Q: The target is an anti-anti-sigma factor from the Bacteroidota/Chlorobiota group.

Target sequence: MEFKTENIELNGQTFTSVILDDESPGLSKLSELKQIILEKLETGQKFIAIDLGSVSNMNSSGLGILISCLKSVKEFQGEFVLLNPCDKLRHIFQITKLDSVFNII

Starting minibinder sequence: SDEDEEDEEEFLRELRILLKYIAKAFKEYGLGEDEETIRLIREAFAAIDNGDVEKAEKALDKLLEILEEIIEKANQ

In silico complex, binder last:
């Protein structure tokens, strides 16, 4: 497993932040991210963040994986947050209206 | 395996959700009445219905490119 994680405080709640340290993550990397998130959910970590600060580009499969992550966290009755998207990625969320779906900080 | 098939079906459902958002975005921006965009949207839905993840991804990526280009030009 190649993802760094850290605990962060958001609105008085501790989130497990999984850091996606890849400028243009492919489907294989994002599928591994999803599996890490599932493992954390299964161990009781329901407050999950993905740090997108290193990501400069993401294709449709990547967006699909993020939707899948959100659905999994919601299924475990948790909270899911996307952190630090660059301007280009924020724009993609806006034009697809996914900014109404994700909690983006 | 059964788990792999369920994961692929779930992923296809997530791609369908994304496609619905993209199609709605084209409509809300007053876009997507051209023949190419209509065809790509139909191709993406068909690929998802047929379980063809690779074809669905390619069609969705092209739609995202088109949407980004049109909006970028409108902001110039």
């Amino acid at each position: 497993m190649e993802f760094k994680t850290e605990n962060i405080e958001l609105n008085g709640q501790t989130f497990t932040s999984v850091i996606l340290d890849d400028e243009s993550p492919g489907l294989s990397k994002l599928s591994e991210l999803k599996q890490i998130i599932l493992e954390k959910l299964e161990t009781g970590q329901k407050f999950i963040a993905i740090d997108l600060g290193s990501v400069s580009n993401m294709n449709s499969s990547g967006l699909g994986i993020l939707i899948s992550c959100l659905k999994s966290v919601k299924e475990f009755q948790g909270e899911f947050v996307l952190l630090n998207p660059c301007d280009k990625l924020r724009h993609i969320f806006q034009i697809t209206k996914l900014d109404s779906v994700f909690n983006i900080i | 395996s059964d788990e792999d098939e369920e994961d692929e079906e779930e992923f296809l459902r997530e791609l369908r959700i994304l496609l619905k958002y993209i199609a709605k975005a084209f409509k809300e921006y007053g876009l997507g009445e051209d023949e190419e965009t209509i065809r790509l949207i139909r191709e993406a839905f068909a690929a998802i219905d047929n379980g063809d993840v690779e074809k669905a991804e390619k069609a969705l990526d092209k739609l995202l490119e088109i949407l980004e280009e049109i909006i970028e030009k409108a902001n110039q």

A: All structures and binding effects discussed here are predicted by computation, not measured in a laboratory.

Q: The binder's Y21 rests against the target's K97, L98 and V101. What does Y21→F do?

A: Computed binding goes up, and this variant becomes the template, the design on which further mutations are made. F21 keeps the same partners, while the binder's A25 and Y29 gain contacts with the target's T96 and K97, respectively. Shedding the hydroxyl probably lets the ring settle better against this largely nonpolar patch.

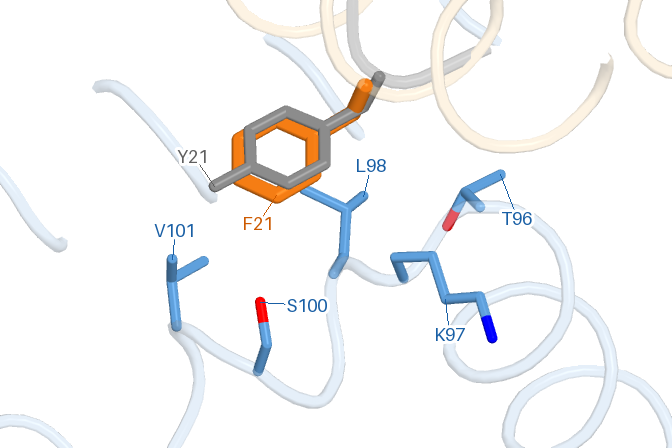
Y21→F beside the target's K97, L98 and V101, with the old side chain gray, the new one orange and target residues blue. Dashes in these pictures mark polar contacts in a single prediction; the text goes by what most predictions agree on, which may be fewer bonds.

Q: What about F21→V, at that same patch?

A: Predicted affinity is far lower, so F21 stays. No reliable bound arrangement emerges, leaving no new contacts to interpret. Valine is hydrophobic too, but is probably too short to cover the surface that a ring reaches.

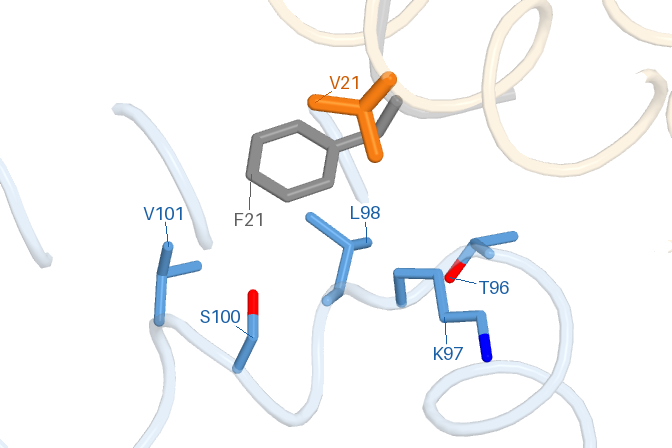
F21→V laid onto the template's pose, near the target's K97, L98 and V101.

Q: The binder's E14 touches the target's G64 and S68 and forms a salt bridge with its K71. How does E14→Q fare?

A: It is a poorer predicted binder and is set aside. Q14 touches the target's G64, I67 and S68, but the bridge disappears, as does one between binder E10 and target K34. Glutamine may bear the cost of fitting a long polar chain here without a charge pair to compensate.

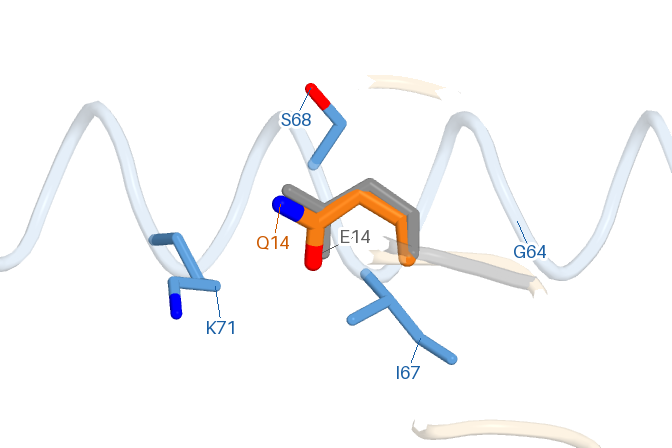
E14→Q with the target's G64, I67, S68 and K71.

Q: The binder's D61 hydrogen-bonds to both the backbone and side chain of the target's S60. What happens with D61→E?

A: The mutation is predicted to be severely damaging, and D61 is retained. The variant cannot be placed on the target with confidence. Since the charge is unchanged, the likely problem is that the extra methylene pushes the carboxylate out of position for those bonds.

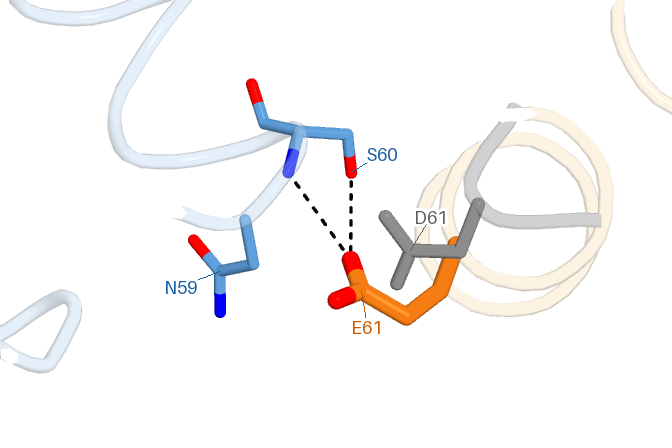
D61→E beside the target's N59 and S60.

Q: The binder's I71 leans on the target's I95. What is the effect of I71→D?

A: Predicted affinity increases, and D71 joins the template. It still touches I95, and now contacts and hydrogen-bonds to the target's H91. Binder L64 also gains target L63, while binder Y29 loses target I95 and K97. A polar residue may suit this spot beside a histidine better than a purely hydrophobic one.

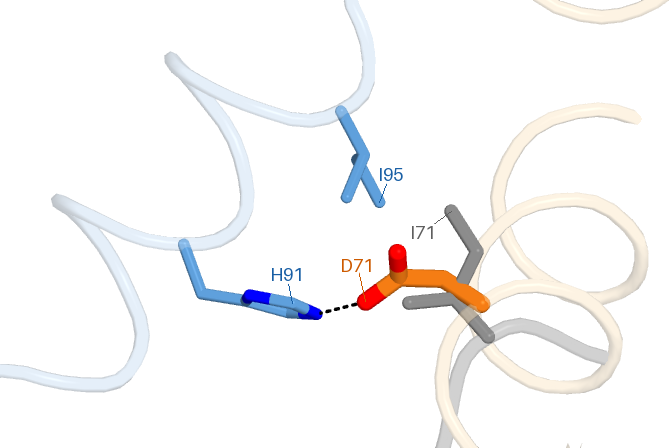
I71→D with the target's H91 and I95.

Q: The binder's E6 has no stable contact with the target. Does E6→R change anything?

A: Computed binding stays about level, so the template keeps E6. Arginine finds no lasting partner either, which probably explains why reversing the charge matters so little.

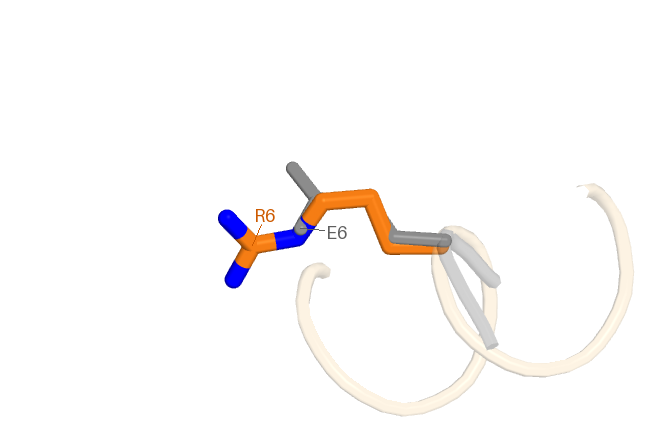
E6→R, with no target residue near enough to draw.

Q: How about E14→V, replacing the glutamate that touches the target's G64 and S68 and pairs with its K71?

A: It is predicted to be tolerated, with no clear gain, and is not carried forward. V14 lacks the salt bridge but lies against the target's G64, I67 and S68. A shorter, nonpolar side chain may fit just well enough to offset the missing charge pair.

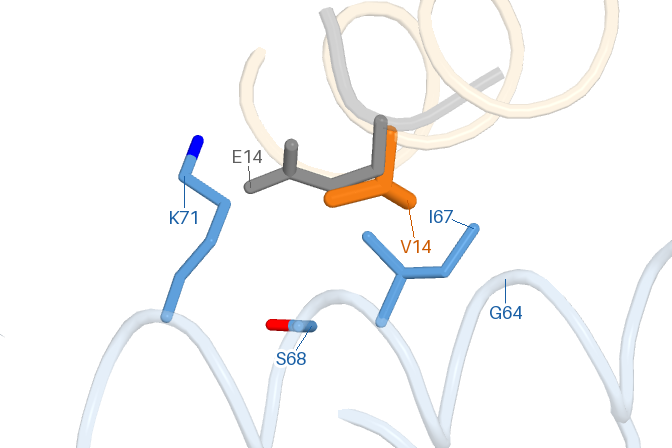
E14→V near the target's G64, I67, S68 and K71.

Q: The binder's L67 sits against the target's I95. What comes of L67→F?

A: Computed binding goes down sharply, and L67 remains. F67 still touches I95, but the binder's E68 loses its contact with that residue. The rigid ring may crowd this region, though so small a change in contacts does not fully explain the drop.

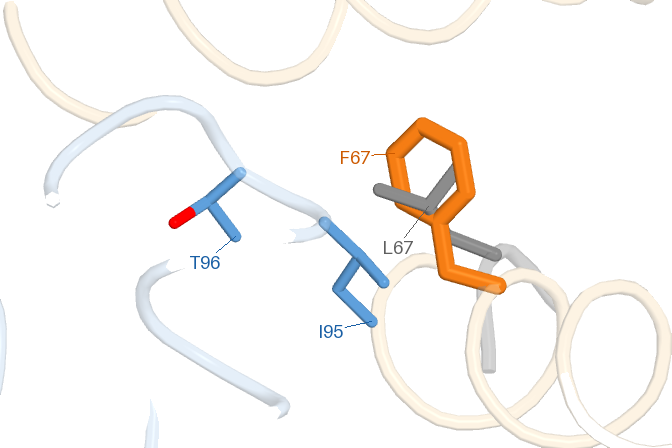
L67→F beside the target's I95 and T96.

Q: The binder's F11 meets the target's L27, S61 and I65. How does F11→Y compare?

A: Predicted affinity is essentially unchanged, so F11 stays. Tyrosine keeps the same partners, although binder E57 loses a hydrogen bond to target S61. The ring seems to do the work, with the hydroxyl offering no net benefit.

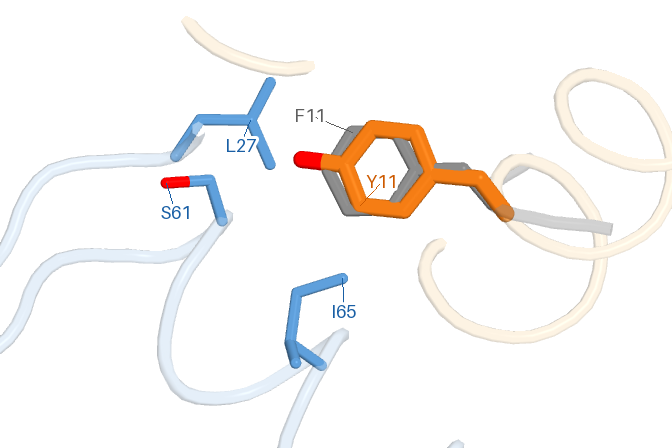
F11→Y with the target's L27, S61 and I65.

Q: And D4→T, at a binder position with no persistent target contact?

A: The variant is about as good a predicted binder as the template, which keeps D4. Threonine also makes no regular contact, suggesting that this end of the first helix lies outside the interface.

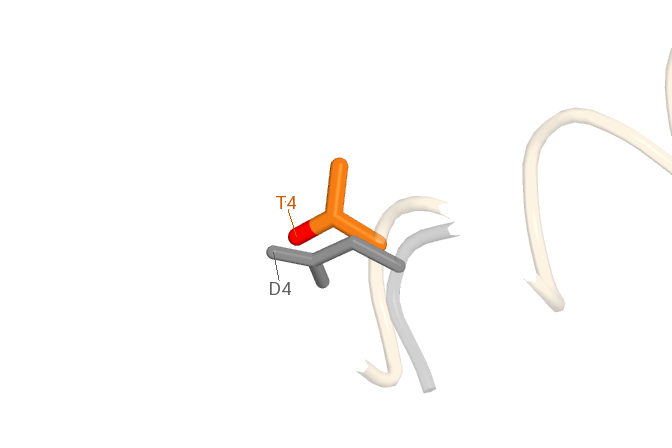
D4→T, with no target residue within drawing range.

Q: The binder's L60 lies against the target's S60. What does L60→S do?

A: Predicted affinity decreases, so leucine is kept. The new serine only grazes the target's S60. Binder L15 picks up a contact there, but binder F11 loses target I65, and binder L64 loses target S60 and L63. Leucine's bulk probably supports the packing of the residues around it.

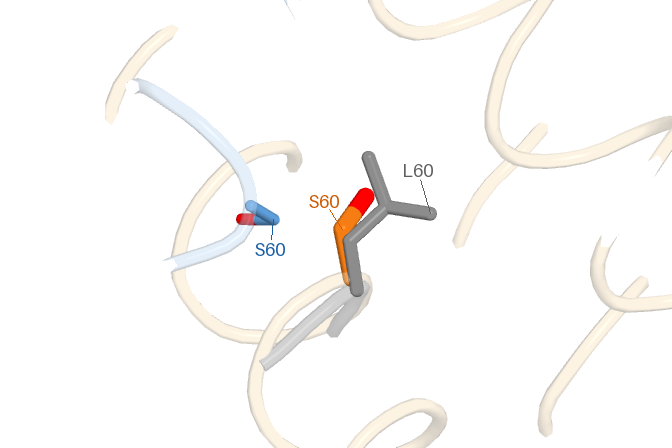
The binder's L60→S next to the target's S60.

Q: The template's E14 still touches the target's G64 and S68 and bridges to its K71. What happens with E14→A?

A: This mutation is predicted to be advantageous and enters the template. A14 nestles against the target's G64, I67 and S68 without a salt bridge. Taken with glutamine and valine, this suggests a close approach between helices, where a small side chain is worth more than the charge pair. Alanine's preference for helices may also help.

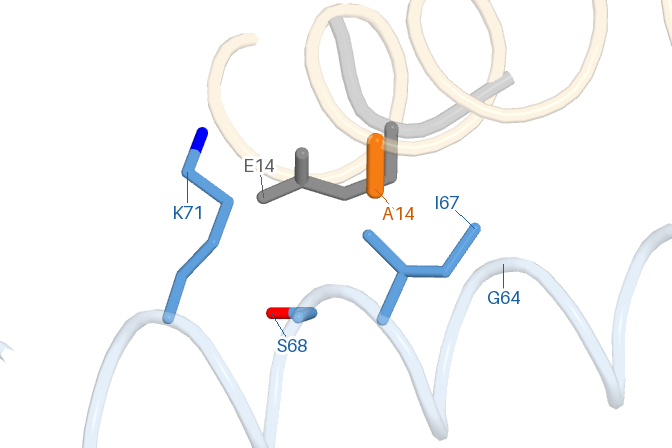
E14→A facing the target's G64, I67, S68 and K71.

Q: The binder's D71 touches the target's H91 and I95, with a hydrogen bond to H91. What about D71→H?

A: Computed binding hardly moves, and D71 stays. Histidine keeps both neighbors but loses the hydrogen bond. That bond therefore seems dispensable, and a polar side chain touching H91 may be enough.

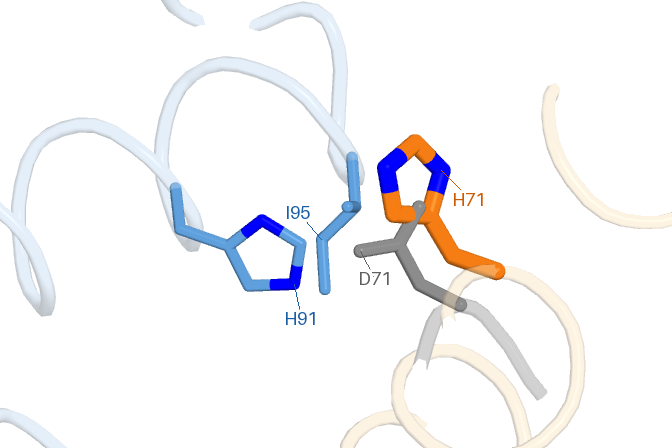
D71→H beside the target's H91 and I95.

Q: One variant combines D7→Q, A25→S and E57→L. In the template, D7 has no stable partner, A25 just brushes target I95, and E57 makes a backbone hydrogen bond with target S60 and another hydrogen bond with target S61. What is the result?

A: Predicted affinity is higher, and all three mutations pass into the template. Q7 hydrogen-bonds to the target's Q35. S25 hydrogen-bonds to the backbone of target I95 and touches target K97. L57 keeps the backbone bond and rests on the target's S60 and S61, giving up the bond to S61. Binder D71 also stops packing against target H91. The new polar contacts or leucine's packing could each help, but no mutation can be credited separately.

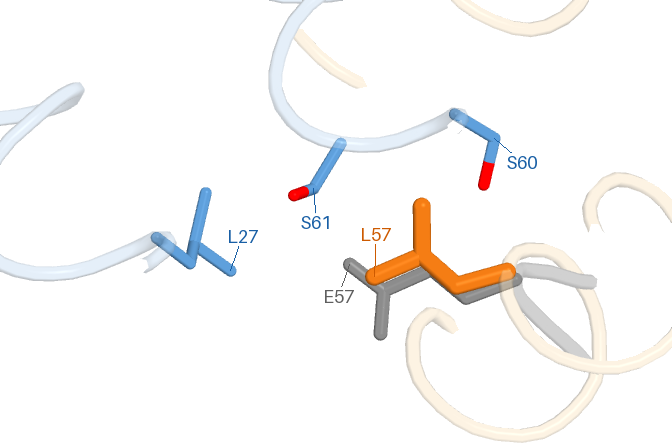
E57→L with the target's L27, S60 and S61.

Q: The binder's A14 now touches the target's I67 and S68. How does A14→N fare?

A: Computed binding goes down, so A14 is retained. N14 keeps those contacts and adds hydrogen bonds to the target's S68 and K71. However, binder Q7 loses its bond to target Q35, and binder L67 loses target T96. Accommodating the amide and stripping away its water may cost more than the new bonds return.

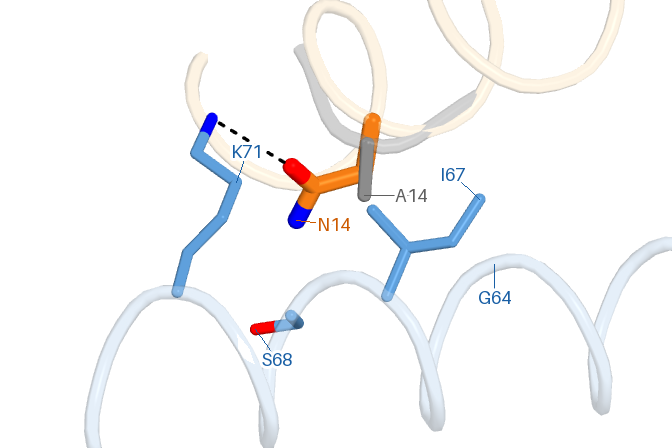
A14→N near the target's G64, I67, S68 and K71.

Q: The binder's R13 makes only glancing contact with the target's K71. What does R13→A do?

A: Predicted affinity is much the same, and the template keeps R13. Alanine also only skims K71, so the long arginine side chain appears to contribute little to the interface.

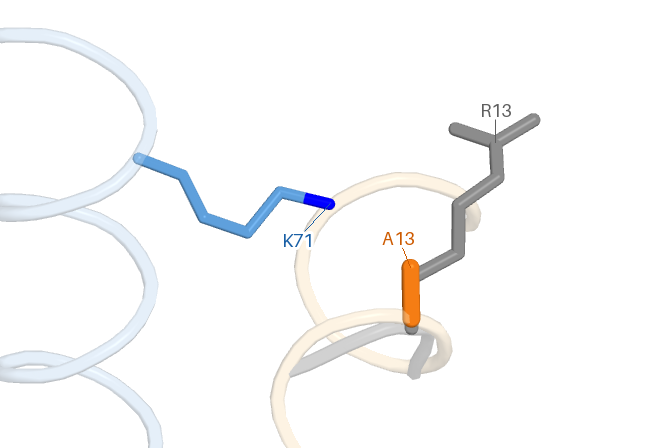
R13→A beside the target's K71.

Q: Which design comes out best overall?

A: The one carrying D7→Q, E14→A, Y21→F, A25→S, E57→L and I71→D. It is a far better predicted binder than the starting design, and its interface is modelled with confidence.

Its sequence: SDEDEEQEEEFLRALRILLKFIAKSFKEYGLGEDEETIRLIREAFAAIDNGDVEKALKALDKLLEILEEIDEKANQ

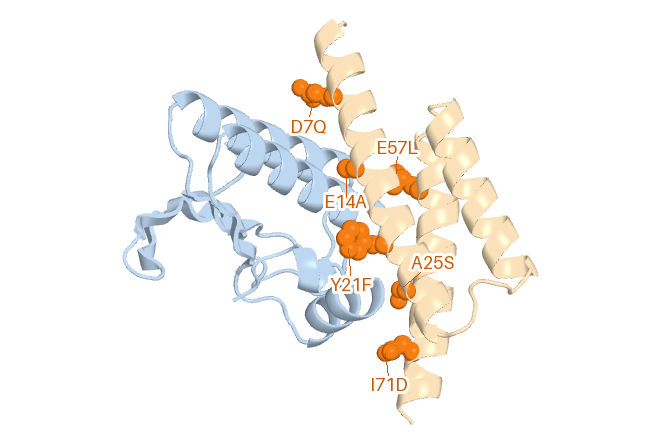
The whole final complex, with the target pale blue, the binder pale orange and side chains that differ from the start as orange spheres.

Q: What does this target want from a binder?

A: The predictions favor two helices bearing closely fitted hydrophobic side chains, supported by well-placed polar groups. On the binder's first helix, that means an aromatic ring at 11 against the target's L27, S61 and I65, and phenylalanine at 21 against its K97, L98 and V101. Between them, alanine does best at 14, facing target I67 and S68. Binder I17 and L18 extend this surface, though neither is varied.

On the binder's third helix, the predictions favor leucine at 60 and aspartate at 61, both meeting the target's S60. They also favor leucine at 67 against target I95 and T96, and a polar residue, aspartate or histidine, at 71 near target H91.

The binder's Q7, S25 and L57 are favored as a set. Its E10, E28 and E68 form modelled salt bridges with the target's K34, K97 and K88, respectively, but their individual value is untested. The mutations tried at binder positions 4, 6 and 13 make little difference.

The changes to avoid in the binder are shrinking F21 to valine or L60 to serine, lengthening D61, enlarging L67 to a ring, and placing an amide side chain at 14. Across these variants, predicted affinity seems to depend more on how well a side chain fits than on whether it adds a hydrogen bond or salt bridge.